# Reading mutations in a minibinder against an SCP2 domain

Target, a bacterial SCP2 domain-containing protein: MIEDLKDRVNADVNLVRRGRFLSTTFLLEIGAAAWLITIADGKIVAVTRGPFVMPSWSFALRASEEEWTKFWSAKPQPGSHDLMALIKRRTLKAEGNLQIFMANLRYFKEALVKLRATGVAA

Starting minibinder, 74 residues: SNSIVFDMLVNDTEEEIKQKVRDAAKAGKITDAQAAELIRLFPLWLKIGDTGDDSGASDAEILFMVRIVDRHFQ

The predicted pose of the binder on its target:
């Protein structure tokens, strides 16, 4: 599932252009699972599942598996649909270099929404 | 957190944010024009944070807000 992020984000030419000045690695924590995601000039170039040896990242987005499942459902309820709504409700924690996160907020919102289920029955 | 704008959006009311912007202008940390633009943008920014409706904000507007607040409100 999280491995799909690379292909889905990179296929969206407009999203890649939106992030063309963004190069960083961030941590995505989903309950007990942790992922490092590396962006180079708006393209996702690595998606790596932990555990890690001496990892480094600029900022982290941490939530329970349950909260991420709500966010990634095809039609999430208001309050579970948006990264900032989750942060304000304290069900998602953003920490670290939050200047990078905030300056590129729409990139990160649109990138993570790419993992959302389509809502179209087979 | 190294982002003042993040802390303001998560922790402060709209009125508290606007007052901090006016105070920064009065202290000379930002221009009056920058303060007016930040205040103009805050309803849209808070709408994005509270409801997730991002249809009214551009990337340039978000970047302006982050750069002005995080660089100058220190």
């Amino acid at each position: 599932m999280i491995e799909d992020l690379k292909d889905r984000v990179n296929a969206d030419v407009n999203l890649v252009r939106r992030g063309r000045f963004l190069s960083t690695t961030f941590l995505l924590e989903i309950g007990a699972a942790a992922w490092l995601i590396t962006i180079a000039d708006g393209k996702i170039v690595a998606v790596t599942r932990g555990p890690f040896v001496m990892p480094s990242w600029s900022f982290a987005l941490r939530a329970s598996e349950e909260e991420w499942t709500k966010f990634w459902s095809a039609k999430p309820q208001p309050g579970s649909h948006d990264l900032m709504a989750l942060i304000k409700r304290r069900t998602l924690k953003a920490e670290g270099n939050l200047q990078i996160f905030m300056a590129n907020l729409r990139y990160f919102k649109e990138a993570l929404v790419k993992l959302r289920a389509t809502g179209v029955a087979a | 957190s190294n982002s003042i704008v993040f802390d303001m959006l998560v922790n402060d009311t709209e009125e508290e944010i606007k007052q901090k912007v006016r105070d920064a202008a009065k202290a000379g940390k930002i221009t009056d024009a920058q303060a007016a633009e930040l205040i103009r943008l805050f309803p849209l920014w808070l709408k994005i944070g509270d409801t997730g409706d991002d249809s009214g904000a551009s990337d340039a507007e978000i970047l302006f807000m982050v750069r002005i607040v995080d660089r100058h409100f220190q």

The site on the target is largely helical. Its hydrophobic residues include Ile87, Ala94, Leu98, Met102, Ala103 and Leu105, and its charged residues are mostly basic, among them Arg18, Lys88, Arg90 and Arg106.

All structures and binding outcomes here come from computation, not measurement. Each candidate is compared with the template, the best design so far, which is initially the starting sequence.

## Asp54 to Gln

Problem: The binder's loop residue Asp54 meets target Arg106 through packing, a salt bridge and a backbone hydrogen bond. If it became Gln, would predicted binding suffer?

Solution: Yes, severely. No reliable pose emerges, probably because Gln gives up the salt bridge without supplying anything in return.

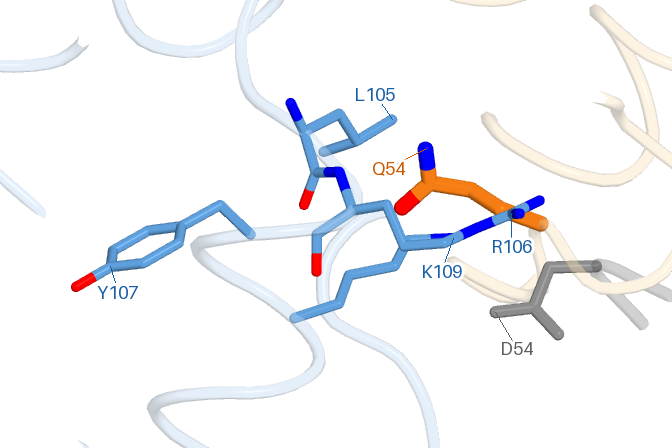
Asp54 (gray) to Gln (orange), overlaid on the template's pose, with target Leu105, Arg106, Tyr107 and Lys109 in blue. The close-ups each come from a single predicted structure, whose polar contacts are dashed; the text counts only contacts that most of the models share.

## Ser3 to Gln

Problem: Ser3, in the binder's opening loop, rests against target Leu98. Does mutating it to Gln weaken predicted binding?

Solution: Yes, greatly, and the binder cannot be placed with confidence. The longer side chain may not fit here.

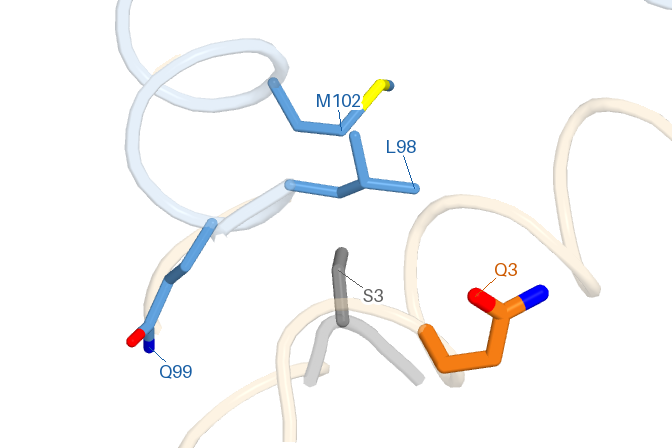
Ser3 to Gln on the template's pose, with target Leu98, Gln99 and Met102.

## Ala57 to Glu

Problem: The backbone of binder loop residue Ala57 hydrogen-bonds to target Arg106. True or false: Ala57 to Glu would cost predicted binding.

Solution: True, and the loss is large, leaving no dependable pose. An acid near arginine looks attractive, but it may repel the binder's own Asp54 and Asp59.

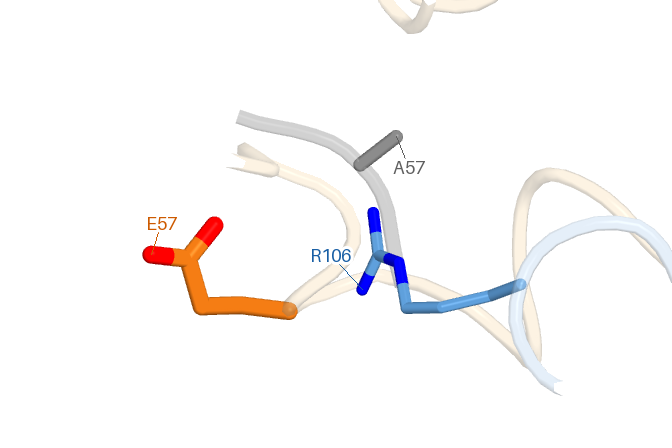
Ala57 to Glu on the template's pose, with target Arg106.

## Val66 to Trp

Problem: Val66, on binder helix 4, packs against target Met102 and Ala103. If it became Trp, would modelled binding suffer?

Solution: Yes, badly, and the docking becomes uncertain. The indole is probably too large for a spot where helices meet closely.

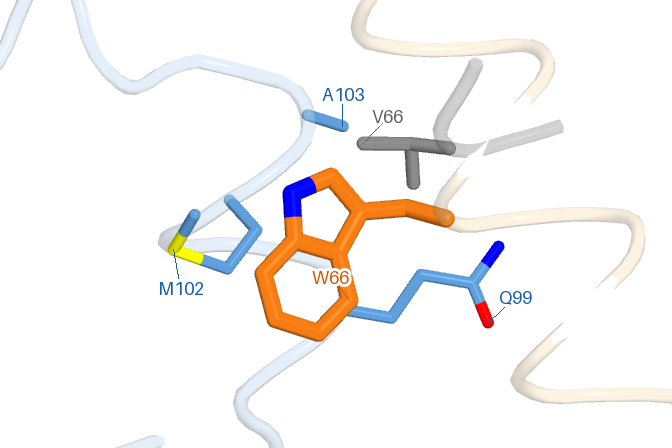
Val66 to Trp, with target Gln99, Met102 and Ala103.

## Asp50 to Tyr

Problem: Asp50, on binder helix 3, forms a salt bridge with target Lys88. Does Tyr here weaken computed binding?

Solution: Yes, sharply. No convincing complex forms, perhaps because a bulky neutral ring replaces a charge suited to this basic surface.

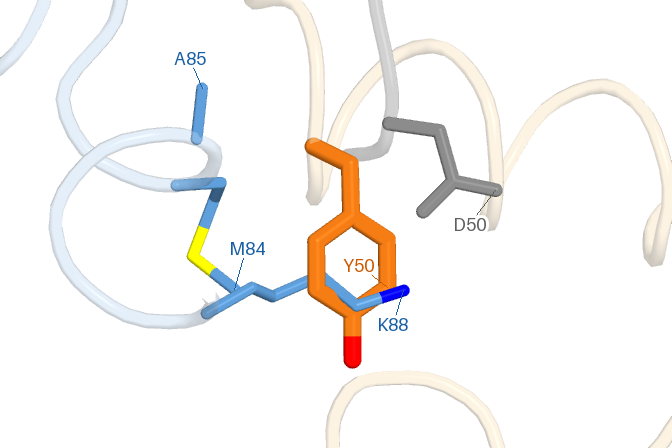
Asp50 to Tyr on the template's pose, with target Met84, Ala85 and Lys88.

## Asp54 to Tyr

Problem: Binder Asp54 still pairs with target Arg106. True or false: Asp54 to Tyr would cost predicted binding.

Solution: False; the predicted gain is large, and this candidate becomes the template. Tyr54 keeps the backbone hydrogen bond to target Arg106, lies against target Leu105, Arg106 and Lys109, and hydrogen-bonds to target Asp82. Arginine and lysine have long hydrocarbon stems that suit an aromatic ring, so Tyr probably repays the lost salt bridge in a way Gln cannot.

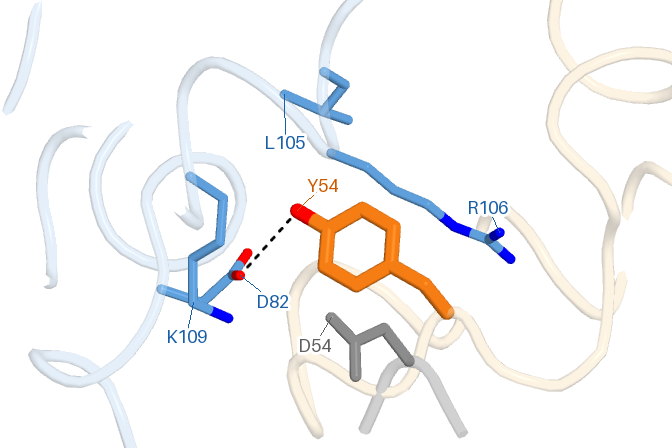
Asp54 to Tyr, with target Asp82, Leu105, Arg106 and Lys109.

## Ser3 to Trp

Problem: Binder Ser3 now contacts target Leu98 and Gln99. If it became Trp, would predicted binding suffer?

Solution: Yes, heavily, with no trustworthy pose. As with Gln, lack of room is a plausible cause.

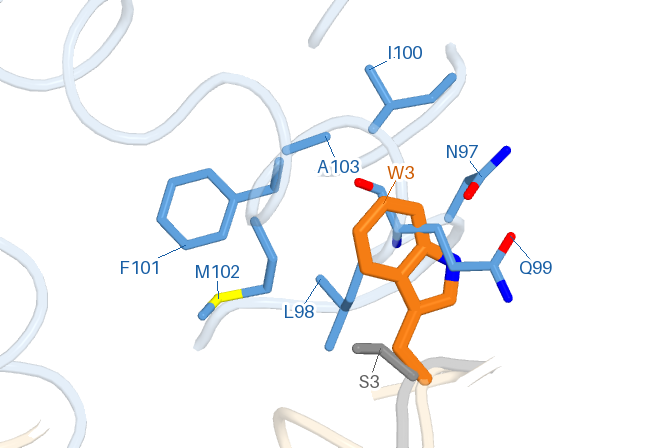
Ser3 to Trp on the template's pose, with target Asn97 through Ala103.

## Ile48 to Phe

Problem: Ile48, on binder helix 3, only grazes target Asp82 and Leu105. Does Phe here weaken modelled binding?

Solution: Yes, it does. The ring merely brushes target Asp82, Arg106 and Lys109, and its bulk may crowd the patch that binder Tyr54 uses.

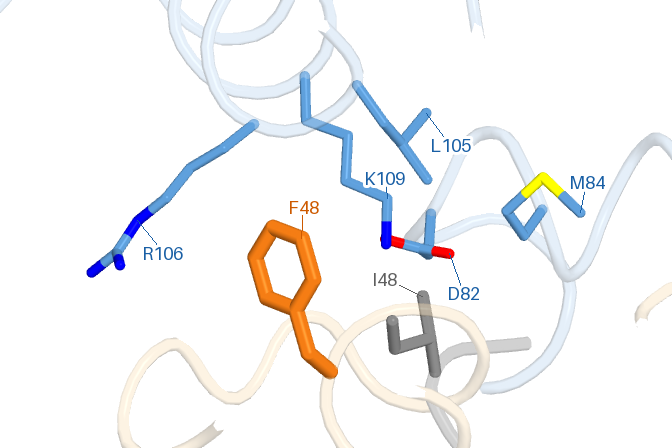
Ile48 to Phe, with target Asp82, Met84, Leu105, Arg106 and Lys109.

## Ser58 to Ala

Problem: Binder loop residue Ser58 makes no consistent contact with the target. True or false: Ser58 to Ala would cost predicted binding.

Solution: True, a great deal. Ala makes no lasting contact either, and binder Trp45 loses its packing against target Met102. The effect seems indirect: the hydroxyl may stabilize the start of binder helix 4.

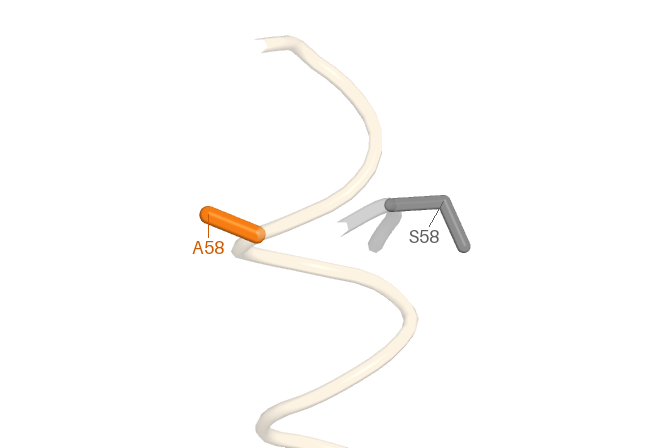
Ser58 to Ala, with the template overlaid on the candidate's pose and no target residue near enough to draw.

## Leu63 to Val

Problem: Leu63, on binder helix 4, lightly touches target Ala103. If it became Val, would computed binding suffer?

Solution: No, it would hold about steady, and the template stays. Val touches target Ala103 just as lightly, which may explain the tie, although binder Tyr54 loses its backbone hydrogen bond to target Arg106.

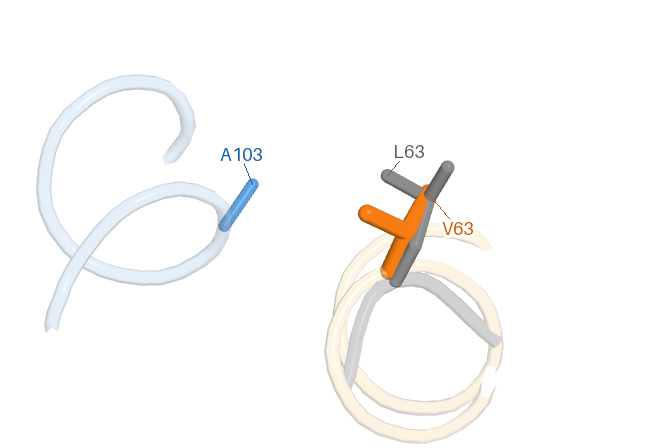
Leu63 to Val, with target Ala103.

## Ile48 to Thr

Problem: Binder Ile48 sits just within reach of target Asp82 and Leu105. Does mutating it to Thr weaken predicted binding?

Solution: Yes, it does. Thr has no persistent target contact, and a polar, beta-branched side chain may suit this helical position poorly.

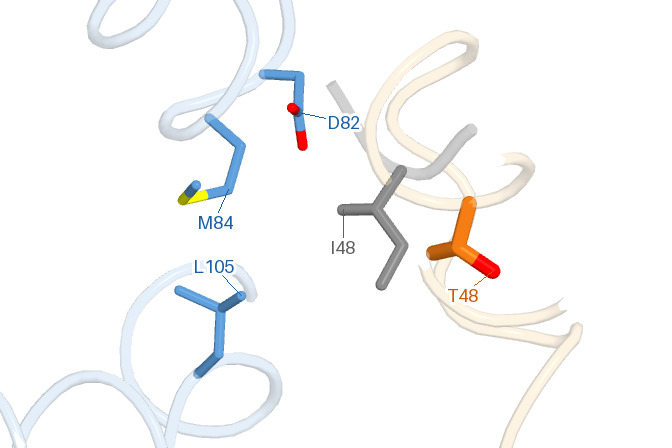
Ile48 to Thr, with target Asp82, Met84 and Leu105.

## Asp59 to Tyr

Problem: Asp59, on binder helix 4, forms a salt bridge with target Arg18. True or false: Asp59 to Tyr would cost modelled binding.

Solution: True, by a wide margin, and the binder finds no settled placement. The charge pair probably anchors this end of the helix.

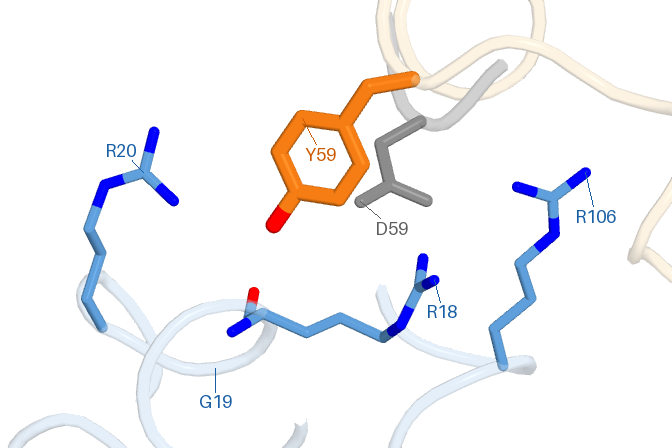
Asp59 to Tyr on the template's pose, with target Arg18, Gly19, Arg20 and Arg106.

## Ser3 to Val

Problem: Binder Ser3 lies against target Leu98 and Gln99. If it became Val, would predicted binding suffer?

Solution: Yes, greatly. Val keeps the contact with target Leu98 but not Gln99. Since even this modest enlargement is costly, the position seems to need serine's small size, and perhaps its hydroxyl.

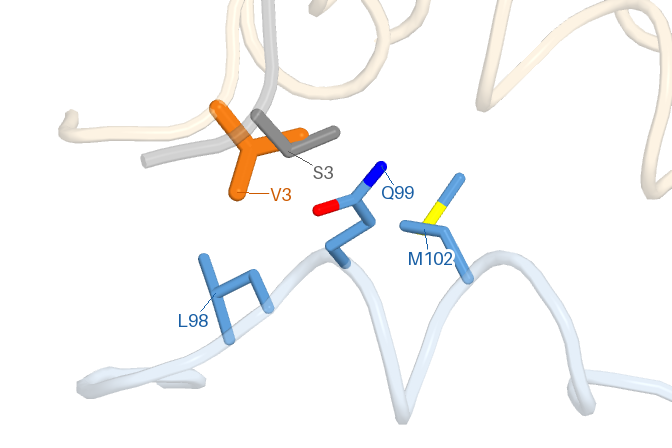
Ser3 to Val, with target Leu98, Gln99 and Met102.

## Ala57 to Ile

Problem: In the current template, binder Ala57 only skims target Arg106. Does Ile here weaken computed binding?

Solution: No, it strengthens it, and Ile57 joins the template. Its own contact with target Arg106 remains faint, but the backbone of binder Gly52 gains a hydrogen bond to target Lys109. A branched, uncharged residue may steady the loop where Glu does not.

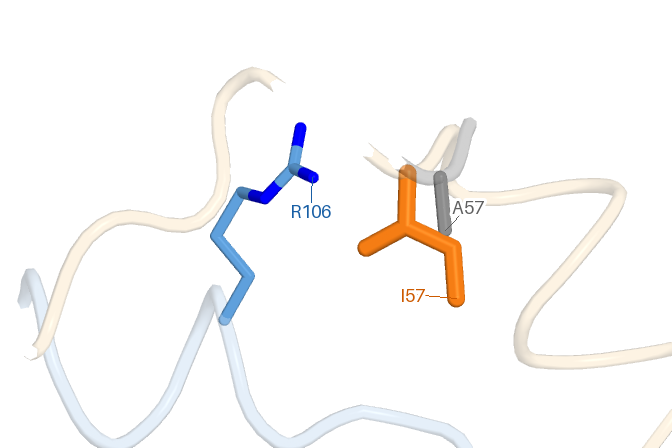
Ala57 to Ile, with target Arg106.

## Leu63 to Lys

Problem: Binder Leu63 makes only glancing contact with target Ala103. True or false: Leu63 to Lys would cost predicted binding.

Solution: False; predicted binding improves, and the mutation is kept. Lys63 packs against target Ala103 and hydrogen-bonds to that residue's backbone and to target Asn104, while binder Tyr54 loses its backbone bond to target Arg106. The long chain and terminal amine likely engage polar partners that Leu and Val cannot.

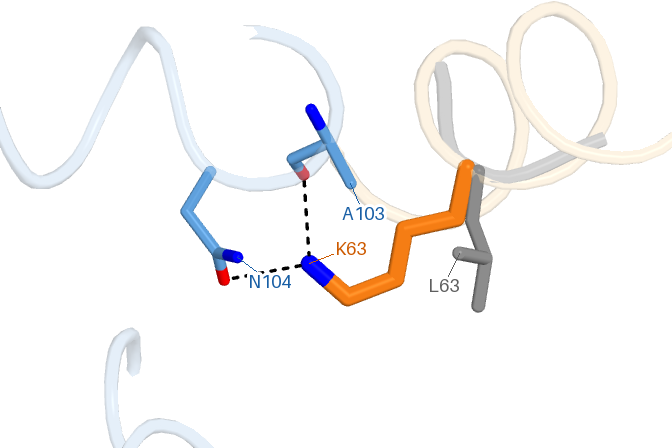
Leu63 to Lys, with target Ala103 and Asn104.

## Gly49 to Ile

Problem: Gly49, on binder helix 3, brushes target His81, Asp82, Met84 and Ala85. If it became Ile, would modelled binding suffer?

Solution: Yes, it would. Ile adds packing against target Met84 and Lys88, but binder Gly52 loses its backbone hydrogen bond to target His81. The added side chain may keep the two backbones from approaching closely.

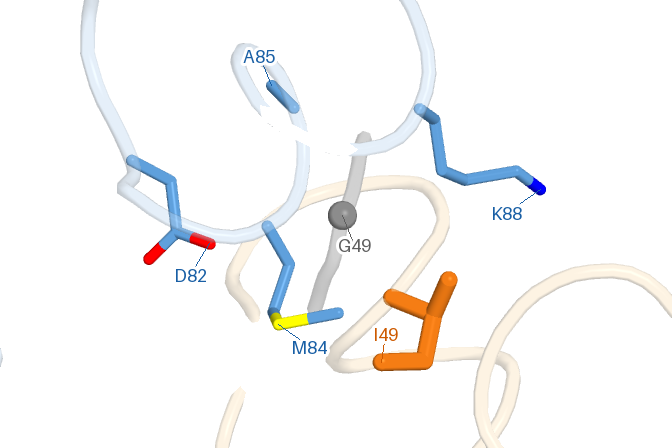
Gly49 to Ile, with target Asp82, Met84, Ala85 and Lys88.

## Asp50 to Glu

Problem: Binder Asp50 now hydrogen-bonds through its backbone to target His81. Does mutating it to Glu weaken predicted binding?

Solution: No, it looks unaffected, and the template keeps Asp. Glu preserves that bond, though binder Gly52 loses its own to target His81. Unlike Tyr, Glu retains the negative charge, which may be why it is tolerated.

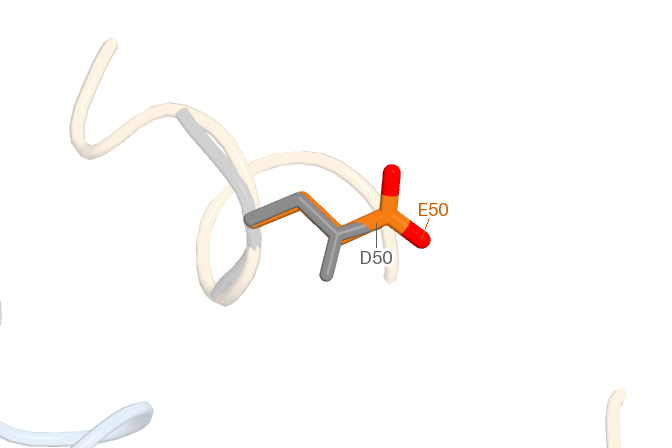
Asp50 to Glu, with no target residue near enough to draw.

## Ile48 to Ala

Problem: Binder Ile48 now has only a marginal contact with target Asp82. True or false: Ile48 to Ala would cost computed binding.

Solution: False; computed binding rises, and Ala48 is adopted. It still just grazes target Asp82, but target Arg106 gains backbone hydrogen bonds with binder Tyr54 and Ile57 and packing from binder Ile62. Binder Gly52 loses its bond to target His81. Small and helix-friendly, Ala may let the neighboring loop settle better than Ile, Phe or Thr does.

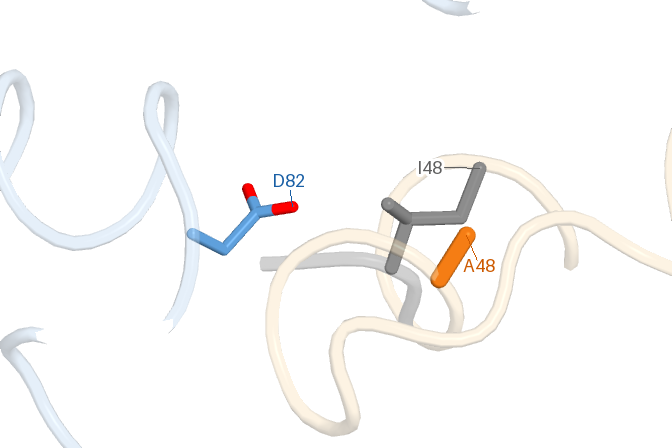
Ile48 to Ala, with target Asp82.

## The resulting design

The best design combines Ile48 to Ala, Asp54 to Tyr, Ala57 to Ile and Leu63 to Lys. Its interface is modelled with confidence, and its predicted binding far exceeds that of the start.

Its sequence: SNSIVFDMLVNDTEEEIKQKVRDAAKAGKITDAQAAELIRLFPLWLKAGDTGDYSGISDAEIKFMVRIVDRHFQ

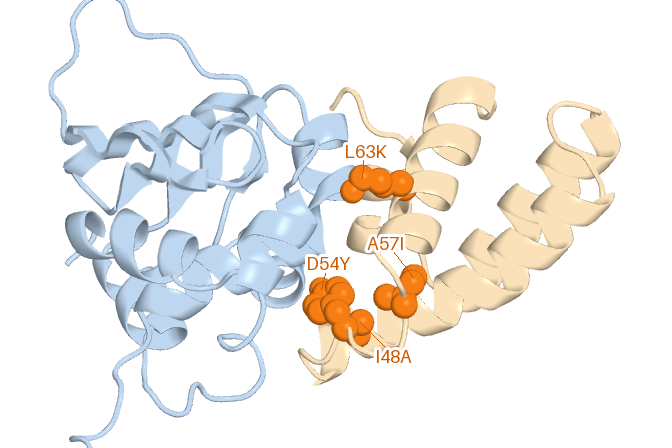
The whole complex, with the target pale blue, the binder pale orange and the mutated side chains as orange spheres.

## What this target wants from a binder

The predictions favor a hydrophobic center with polar contacts around it. Binder Val5, Phe6, Val10, Trp45 and Val66 cover the target's nonpolar surface, including Ile87, Leu98, Met102 and Leu105. Of these binder residues only Val66 is varied, and it is strongly preferred to Trp.

Around that center, the favored binder has Tyr at 54, to lie along target Arg106 and reach target Asp82, Asp at 59 to pair with target Arg18, and Lys at 63 to hydrogen-bond with target Ala103 and Asn104. Either acid serves at 50. Ala48, Ile57 and Ser58 appear to help by shaping the binder, so a side chain with little target contact can still matter.

The predictions argue against enlarging binder Ser3, Gly49 or Val66, placing Phe or Thr at 48 or Glu at 57, removing the hydroxyl at 58, and trading the acids at 50 or 59 for Tyr. They reward giving up a salt bridge only where the replacement brings packing and hydrogen bonding of its own.